# Reading a nanobody interface with dynein light chain

A phenylalanine on a loop of an oomycete dynein light chain sits at the centre of this site, ringed by side chains from the starting nanobody. Every structure and binding effect described here is computed, with nothing measured.

Target: MRGKVSSKTVVYAEDMTEPMLDKVTTLAKDAFQLQITAGKTFSSIADFIRRNMEKEYGRGWNCVVGNSFGAFVTHEIKTYVYFSVTFGVSILLWKT

Starting nanobody: QVQLQESGGGLVQAGGSLRLSCAASGYSISLANMGWYRQAPGKEREFVAAIFIGGFLNYADSVKGRFTISRDNAKNTVYLQMNSLKPEDTAVYYCAAEPAGEFNELYWGQGTQVTVSS

Backbone model:
Amino acid sequence: MRGKVSSKTVVYAEDMTEPMLDKVTTLAKDAFQLQITAGKTFSSIADFIRRNMEKEYGRGWNCVVGNSFGAFVTHEIKTYVYFSVTFGVSILLWKT
Amino acid sequence: QVQLQESGGGLVQAGGSLRLSCAASGYSISLANMGWYRQAPGKEREFVAAIFIGGFLNYADSVKGRFTISRDNAKNTVYLQMNSLKPEDTAVYYCAAEPAGEFNELYWGQGTQVTVSS
Repeated sequence: MRGKVSSKTVVYAEDMTEPMLDKVTTLAKDAFQLQITAGKTFSSIADFIRRNMEKEYGRGWNCVVGNSFGAFVTHEIKTYVYFSVTFGVSILLWKT
Repeated sequence: QVQLQESGGGLVQAGGSLRLSCAASGYSISLANMGWYRQAPGKEREFVAAIFIGGFLNYADSVKGRFTISRDNAKNTVYLQMNSLKPEDTAVYYCAAEPAGEFNELYWGQGTQVTVSS
């Protein structure tokens, strides 16, 4: 298999507007692709995503980044997403 | 374009070790997220390990503690050290690259066979 193949972002669950989901997806990709923002830990990646959501959508965002996990959280309407990106990473993001 | 060539596969006894290499050309691996996937016959390709541009490492649970991904930017090469191999590790191992700025785009190598006999 040579050449380019689109990677898959899988949304496991969401209650989020389309523009917000697009922003979240872009932030996740930036966190893992930009040398200046990629930390050495899942928590530094989570902080990058959380801080950037705060800039655009206000305070109260929370983020968990890891391989696989279960979670249940209380969240504001239209501020919840649980999804994956490439290379085995899952992301949970919500606002309270 | 990114081209990836895996090497280092082969036949090994359970409990043994192998080191896979992935030589990249056409792009600097320092500007790409790099990883390994594997595919056993009749199964879907599954994630094994990754090293991200910033140095973050991620491993599938099934290989944690046994496999180590690393890179040598000067040689433009990514490695997968596989220790304590099990028969269930038998698969074709593929190197994958996600270059910075190439949204949702993975480049794949041709794969190298790893066979672990009991």

Numbering runs sequentially along each chain, without an antibody scheme. The phenylalanine is target F87, and binder N33, Y37, F47, A50, F52, A96, E98 and L106 surround it. Each step makes swaps in the binder and is compared with the parent sequence, the best design so far.

## Step 1: N33S, N58S, N104W

With N33S, N58S and N104W together, predicted affinity falls sharply. In the parent, N33 (CDR1) hydrogen-bonds to the backbone of target F32, N58 (CDR2) to target N67 and F87, and N104 (CDR3) to target S7. Serine may be too short or tryptophan too bulky, but the variant has no reliable pose to examine.

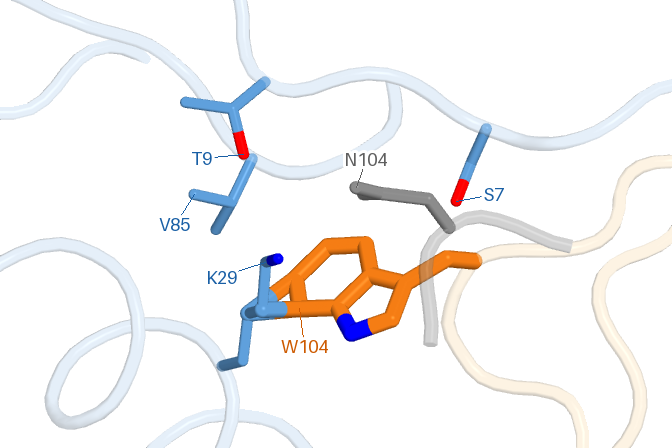
N104W near target S7, T9, K29 and V85, with the old side chain gray, the new one orange and target residues blue. These views use one predicted model apiece and draw its polar contacts as dashes; only those that persist from model to model count as bonds in the text.

## Step 2: Y59F

Y59F raises predicted affinity. This CDR2 residue bonds to target N67 through its backbone, so removing the hydroxyl leaves that link intact. Elsewhere, binder N104 gains contact with target T9 and V85, though the local contacts do not explain why. F59 joins the parent sequence.

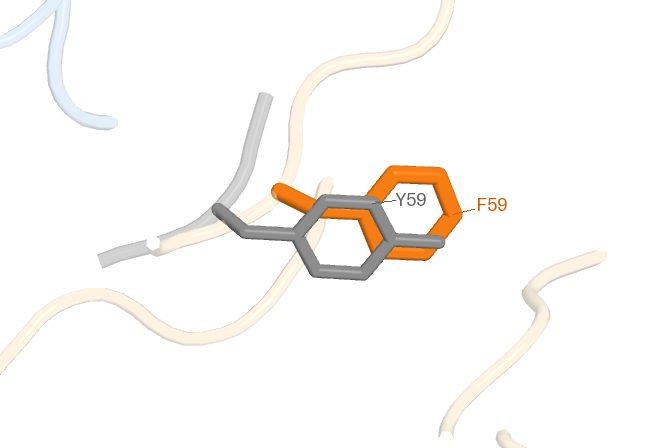
Y59F, with no target residue close enough to draw.

## Step 3: G54S

Predicted affinity falls with G54S. The CDR2 glycine only grazes target T37, and serine does no more at target G39. Binder N33 loses its bond to target F32, suggesting a small disturbance in how the loops sit.

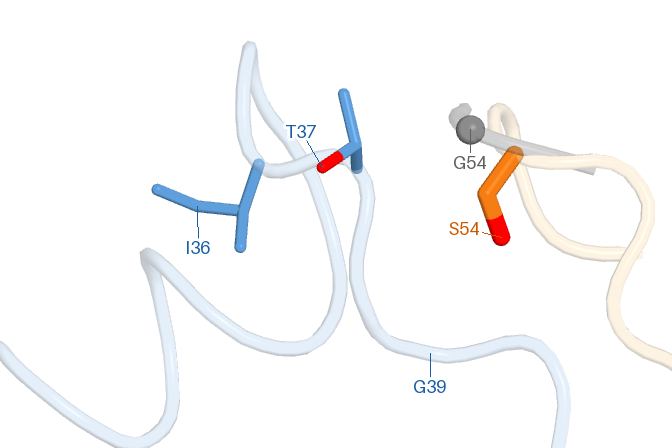
G54S near target I36, T37 and G39.

## Step 4: N33T, F56A, N58Y

Combining N33T, F56A and N58Y brings a large fall in predicted affinity. Alanine removes the CDR2 ring lying against target F32, K40, T41, F42 and I45, while the other swaps replace hydrogen-bonding amides. No dependable pose emerges, and the effects cannot be separated.

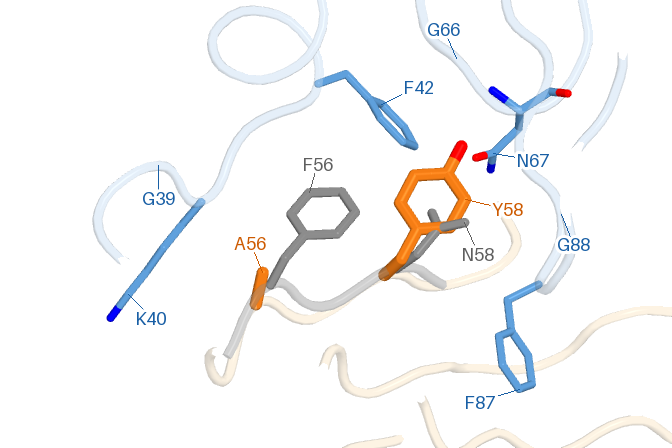
F56A and N58Y laid onto the earlier pose, near target K40, F42, N67 and F87.

## Step 5: M34I, F56Y, N58D

M34I, F56Y and N58D also lower predicted affinity steeply. Binder M34, in CDR1, hardly reaches target F87. Tyrosine adds a hydroxyl at a largely nonpolar patch, and aspartate cannot donate N58's hydrogen bond to the target backbone. Either could matter, but the model cannot place this variant with confidence.

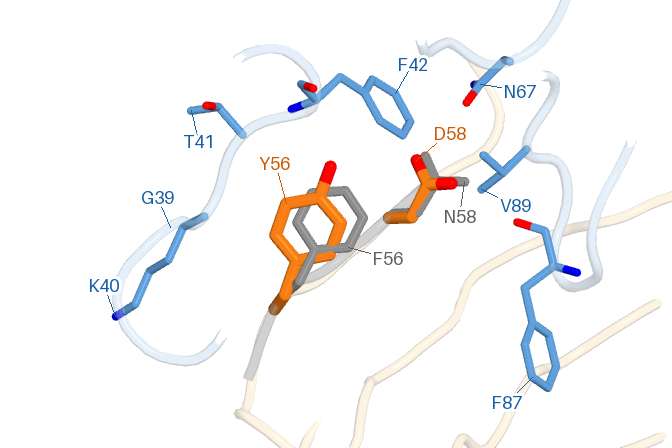
F56Y and N58D laid onto the earlier pose, near target K40, F42, N67 and F87.

## Step 6: N104K

N104K makes predicted affinity fall. The parent's asparagine nestles against target T9, V85 and T86, bonding to T9 and the T86 backbone. Lysine finds no lasting partner, and neighbouring binder F103 loses target T25, A28 and V85. A long, charged side chain probably fits poorly here.

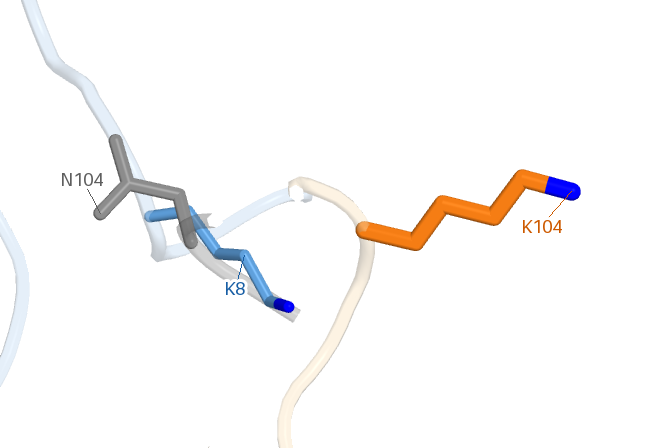
N104K near target K8, with the old binder laid onto the new pose.

## Step 7: N33R, G54D, F103N

Under N33R, G54D and F103N, predicted affinity falls a long way. The swaps put a bulky charge beside target F87, add an acid to CDR2 and remove the CDR3 ring covering target T25, A28, K29 and V85. With the pose uncertain, none can be singled out.

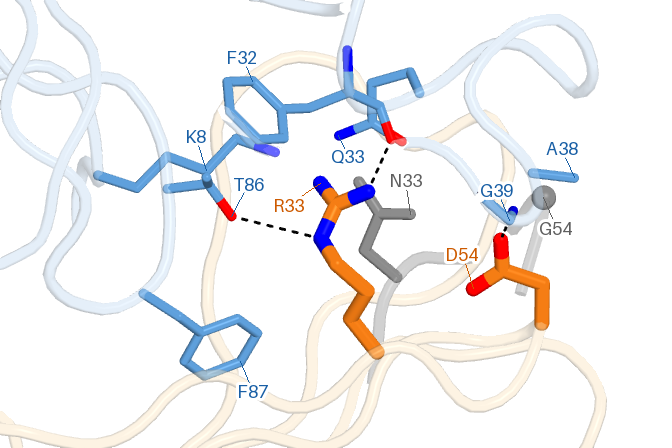
N33R and G54D near target F32, Q33, G39 and F87.

## Step 8: I53L

After I53L, predicted affinity falls. Isoleucine in CDR2 rests against target Q33, whereas leucine merely brushes target Q33 and Q35. Framework residue Y37 also loses its bond to the target F87 backbone. Moving the side chain's branch point appears to loosen the fit in this parent.

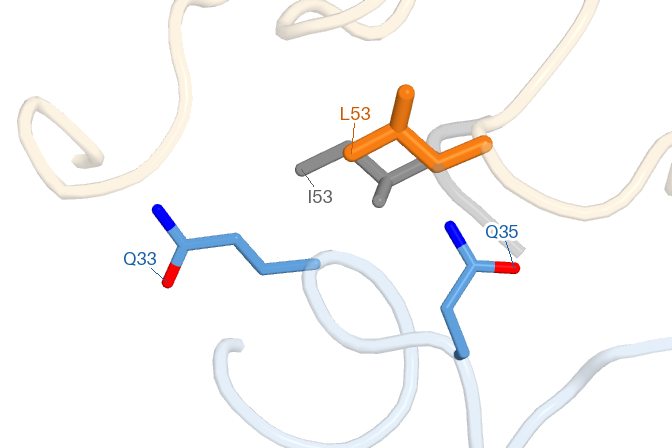
I53L beside target Q33 and Q35.

## Step 9: F103V

F103V lowers predicted affinity. Valine keeps contact with target K29 and makes backbone bonds to target S7 and K29, but no longer reaches T25, A28 or V85. The new bonds seemingly cannot replace the larger ring's coverage of the target's helix and strand.

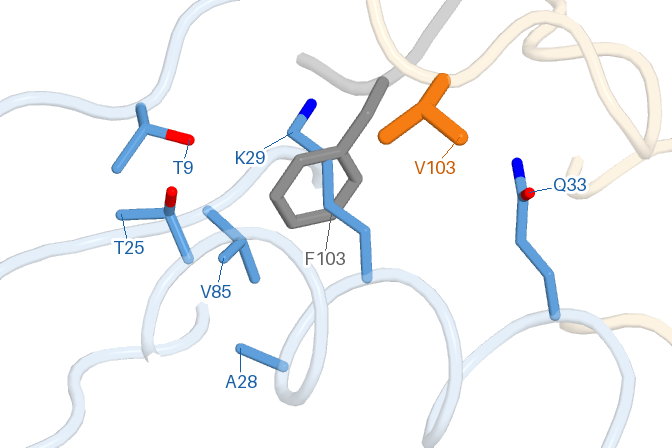
F103V among target T25, A28, K29 and V85.

## Step 10: F56Y, G101S, E102L

For F56Y, G101S and E102L, the fall in predicted affinity is large. Of F56's target partners, tyrosine retains only F42. In CDR3, serine loses glycine's backbone bond to target Q33, and leucine makes no stable contact where glutamate had skimmed that residue. Both loops lose ground, so the cause may be shared.

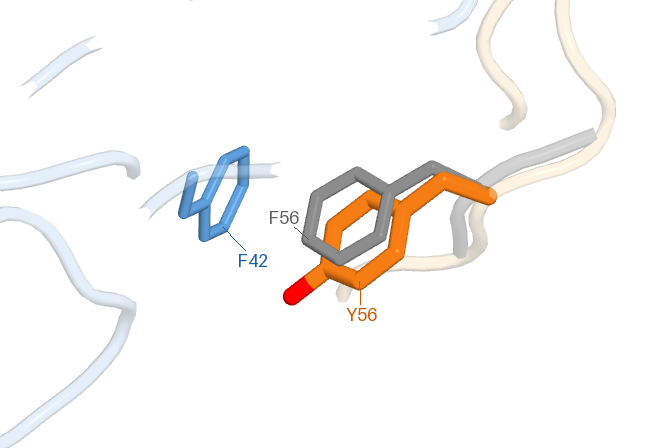
F56Y beside target F42, with the old binder laid onto the new pose.

## Step 11: I53L, G54S, N104G

Predicted affinity rises with I53L, G54S and N104G. Binder L53 and S54 now pair their backbones with target F32, and L53 also bonds to target Q35. G104 gives up asparagine's side-chain contacts for backbone bonds with target S7 and K8.

I53L and G54S each lowered predicted affinity alone, so their effect depends on context. Glycine's flexibility may let both loops settle differently, but N104G is never tested separately. All three enter the parent sequence.

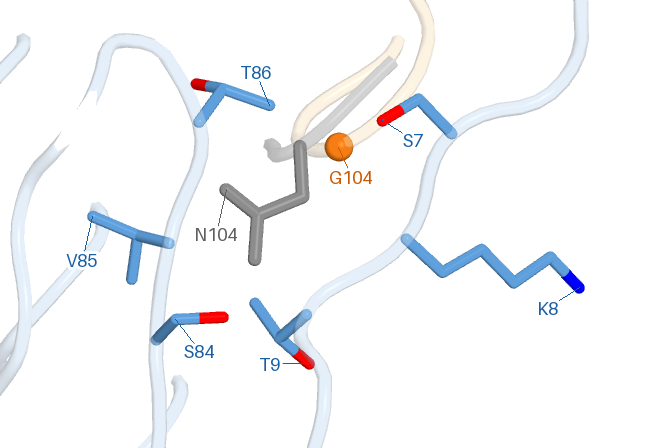
N104G near target S7, K8, T9 and T86.

## Step 12: E102P

With E102P, predicted affinity falls. In the new parent, this CDR3 glutamate forms a salt bridge with target K4, while proline only grazes target K29. Binder G104 and L106 also lose backbone bonds to target K8 and V5. Lost charge and a stiffer loop may both contribute.

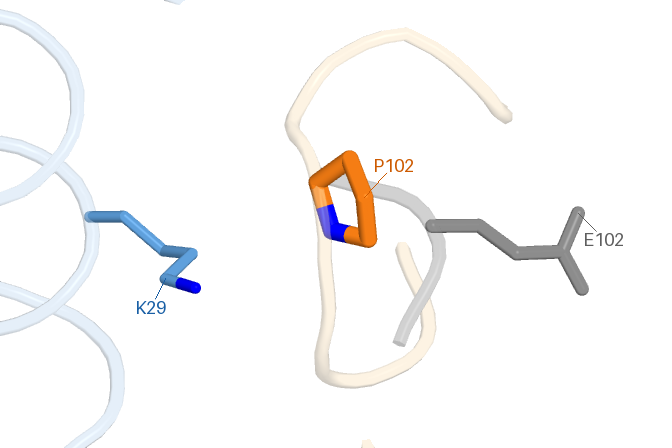
E102P near target K29, with the old binder laid onto the new pose.

## Step 13: S54N

S54N leads to a fall in predicted affinity. Asparagine keeps the backbone pairing with target F32, but its side chain bonds to the backbone of target A31 instead of F32. Binder L53 loses its own pairing and F56 loses target I45, so the larger residue may nudge CDR2 out of place.

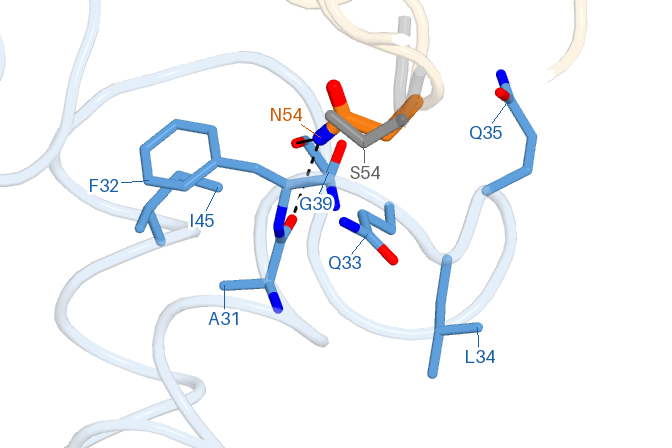
S54N near target A31, F32 and I45.

## Step 14: Y107K

Y107K alone sends predicted affinity sharply down. The CDR3 tyrosine lies against target G3 and K4. Lysine removes that aromatic surface and brings positive charge to an already basic segment. Both are plausible causes, though no trustworthy pose is available to check them.

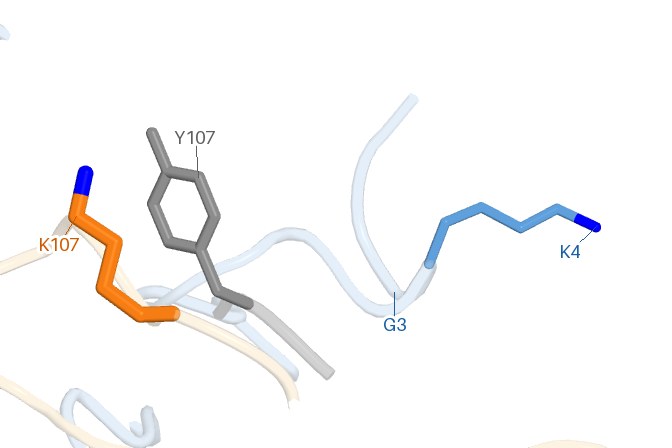
Y107K beside target G3 and K4.

## Step 15: F56Y

On its own, F56Y produces a large fall in predicted affinity. Tyrosine keeps target F42 but loses F32, K40, T41 and I45. The pose shifts, and binder L53 and S54 lose their backbone pairing with target F32. The pocket apparently cannot accommodate a hydroxyl, which may also have contributed in steps 5 and 10.

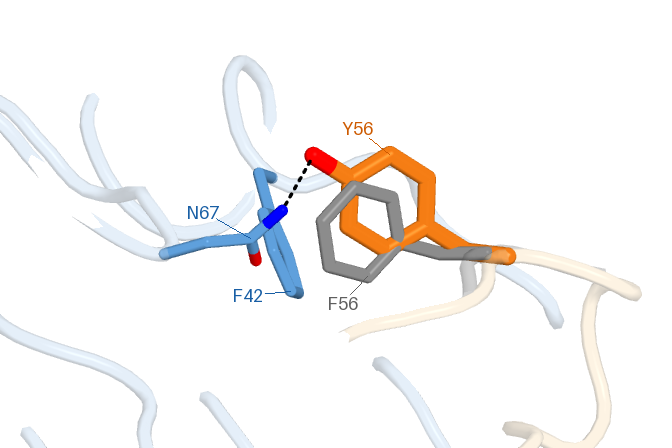
F56Y near target F42 and N67, with the old binder laid onto the new pose.

## Step 16: L53H, A100K, Y107N

Predicted affinity falls steeply with L53H, A100K and Y107N. Histidine touches target Q35 but loses leucine's backbone bonds. Lysine in CDR3 drops alanine's backbone bond to target Q33, and asparagine scarcely reaches target G3 and K4. This fits a need for a ring at binder position 107 without isolating it.

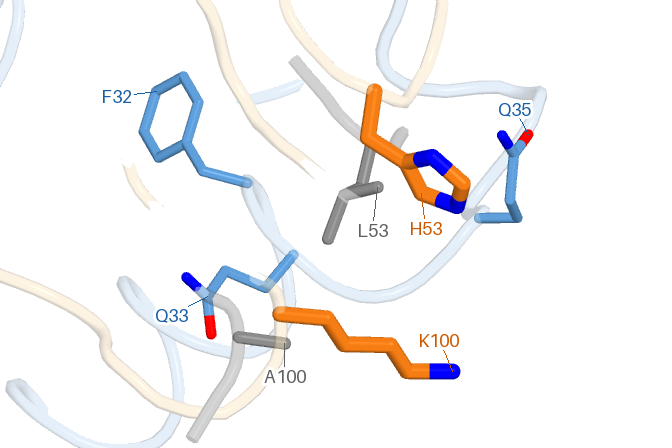
L53H and A100K near target F32, Q33 and Q35.

## Step 17: S54G, F56L, A96I

Together, S54G, F56L and A96I lower predicted affinity. Glycine trades serine's hold on target F32 for a backbone bond to target K40. Leucine reaches only target T41 and F42, while isoleucine in CDR3 touches target F87 as alanine did. The weaker CDR2 grip is a likely explanation, although the swaps are not separated.

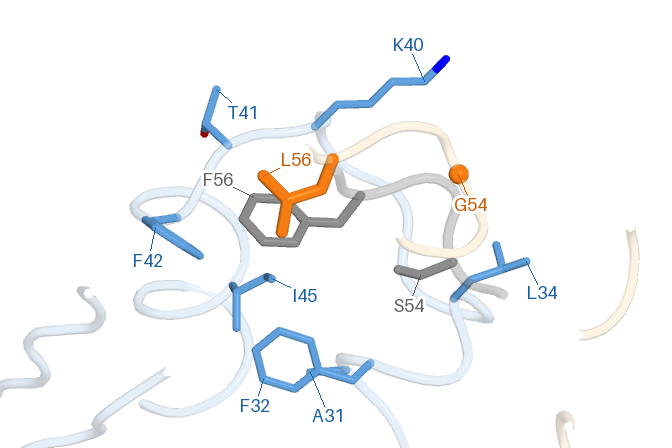
F56L and S54G near target F32, K40, T41 and F42.

## The resulting design

The best design comes from step 11 and carries I53L, G54S, Y59F and N104G. Its predicted affinity is far above the start's, and its modelled interface is moderately confident.

Final nanobody: QVQLQESGGGLVQAGGSLRLSCAASGYSISLANMGWYRQAPGKEREFVAAIFLSGFLNFADSVKGRFTISRDNAKNTVYLQMNSLKPEDTAVYYCAAEPAGEFGELYWGQGTQVTVSS

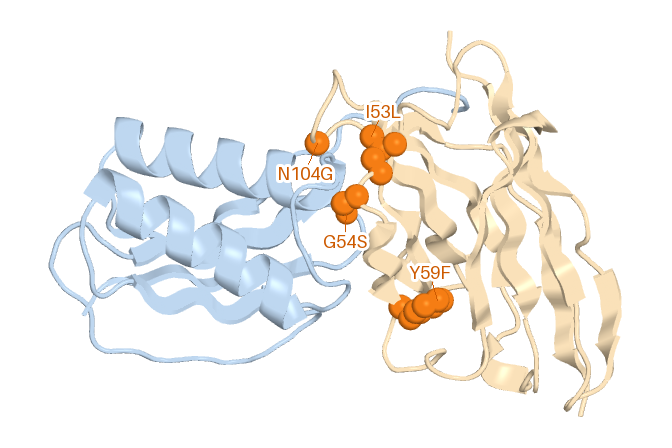
The final complex, with the target pale blue, the binder pale orange and side chains that differ from the start as orange spheres.

## What this target wants

The predictions favor enclosing target F87 with binder Y37, F47, F52 and L106, while Y37 and N58 bond to its backbone. Binder N33 and N58 seem worth keeping, though they change only in groups.

At the patch around target F32 and F42, they favor phenylalanine at binder 56, with leucine at 53 and serine at 54 when glycine occupies 104. Phenylalanine is preferred to tyrosine at binder 59.

Along the target's N-terminal segment, they favor backbone pairing through binder G104, L106 and W108, with glutamate at 102 and tyrosine at 107 beside target K4. Binder 103 suits an aromatic ring against target K29 and V85.

The binder swaps they disfavor most strongly on their own are tyrosine at 56 and lysine at 107. Also avoid asparagine at 54, proline at 102, valine at 103 and lysine at 104.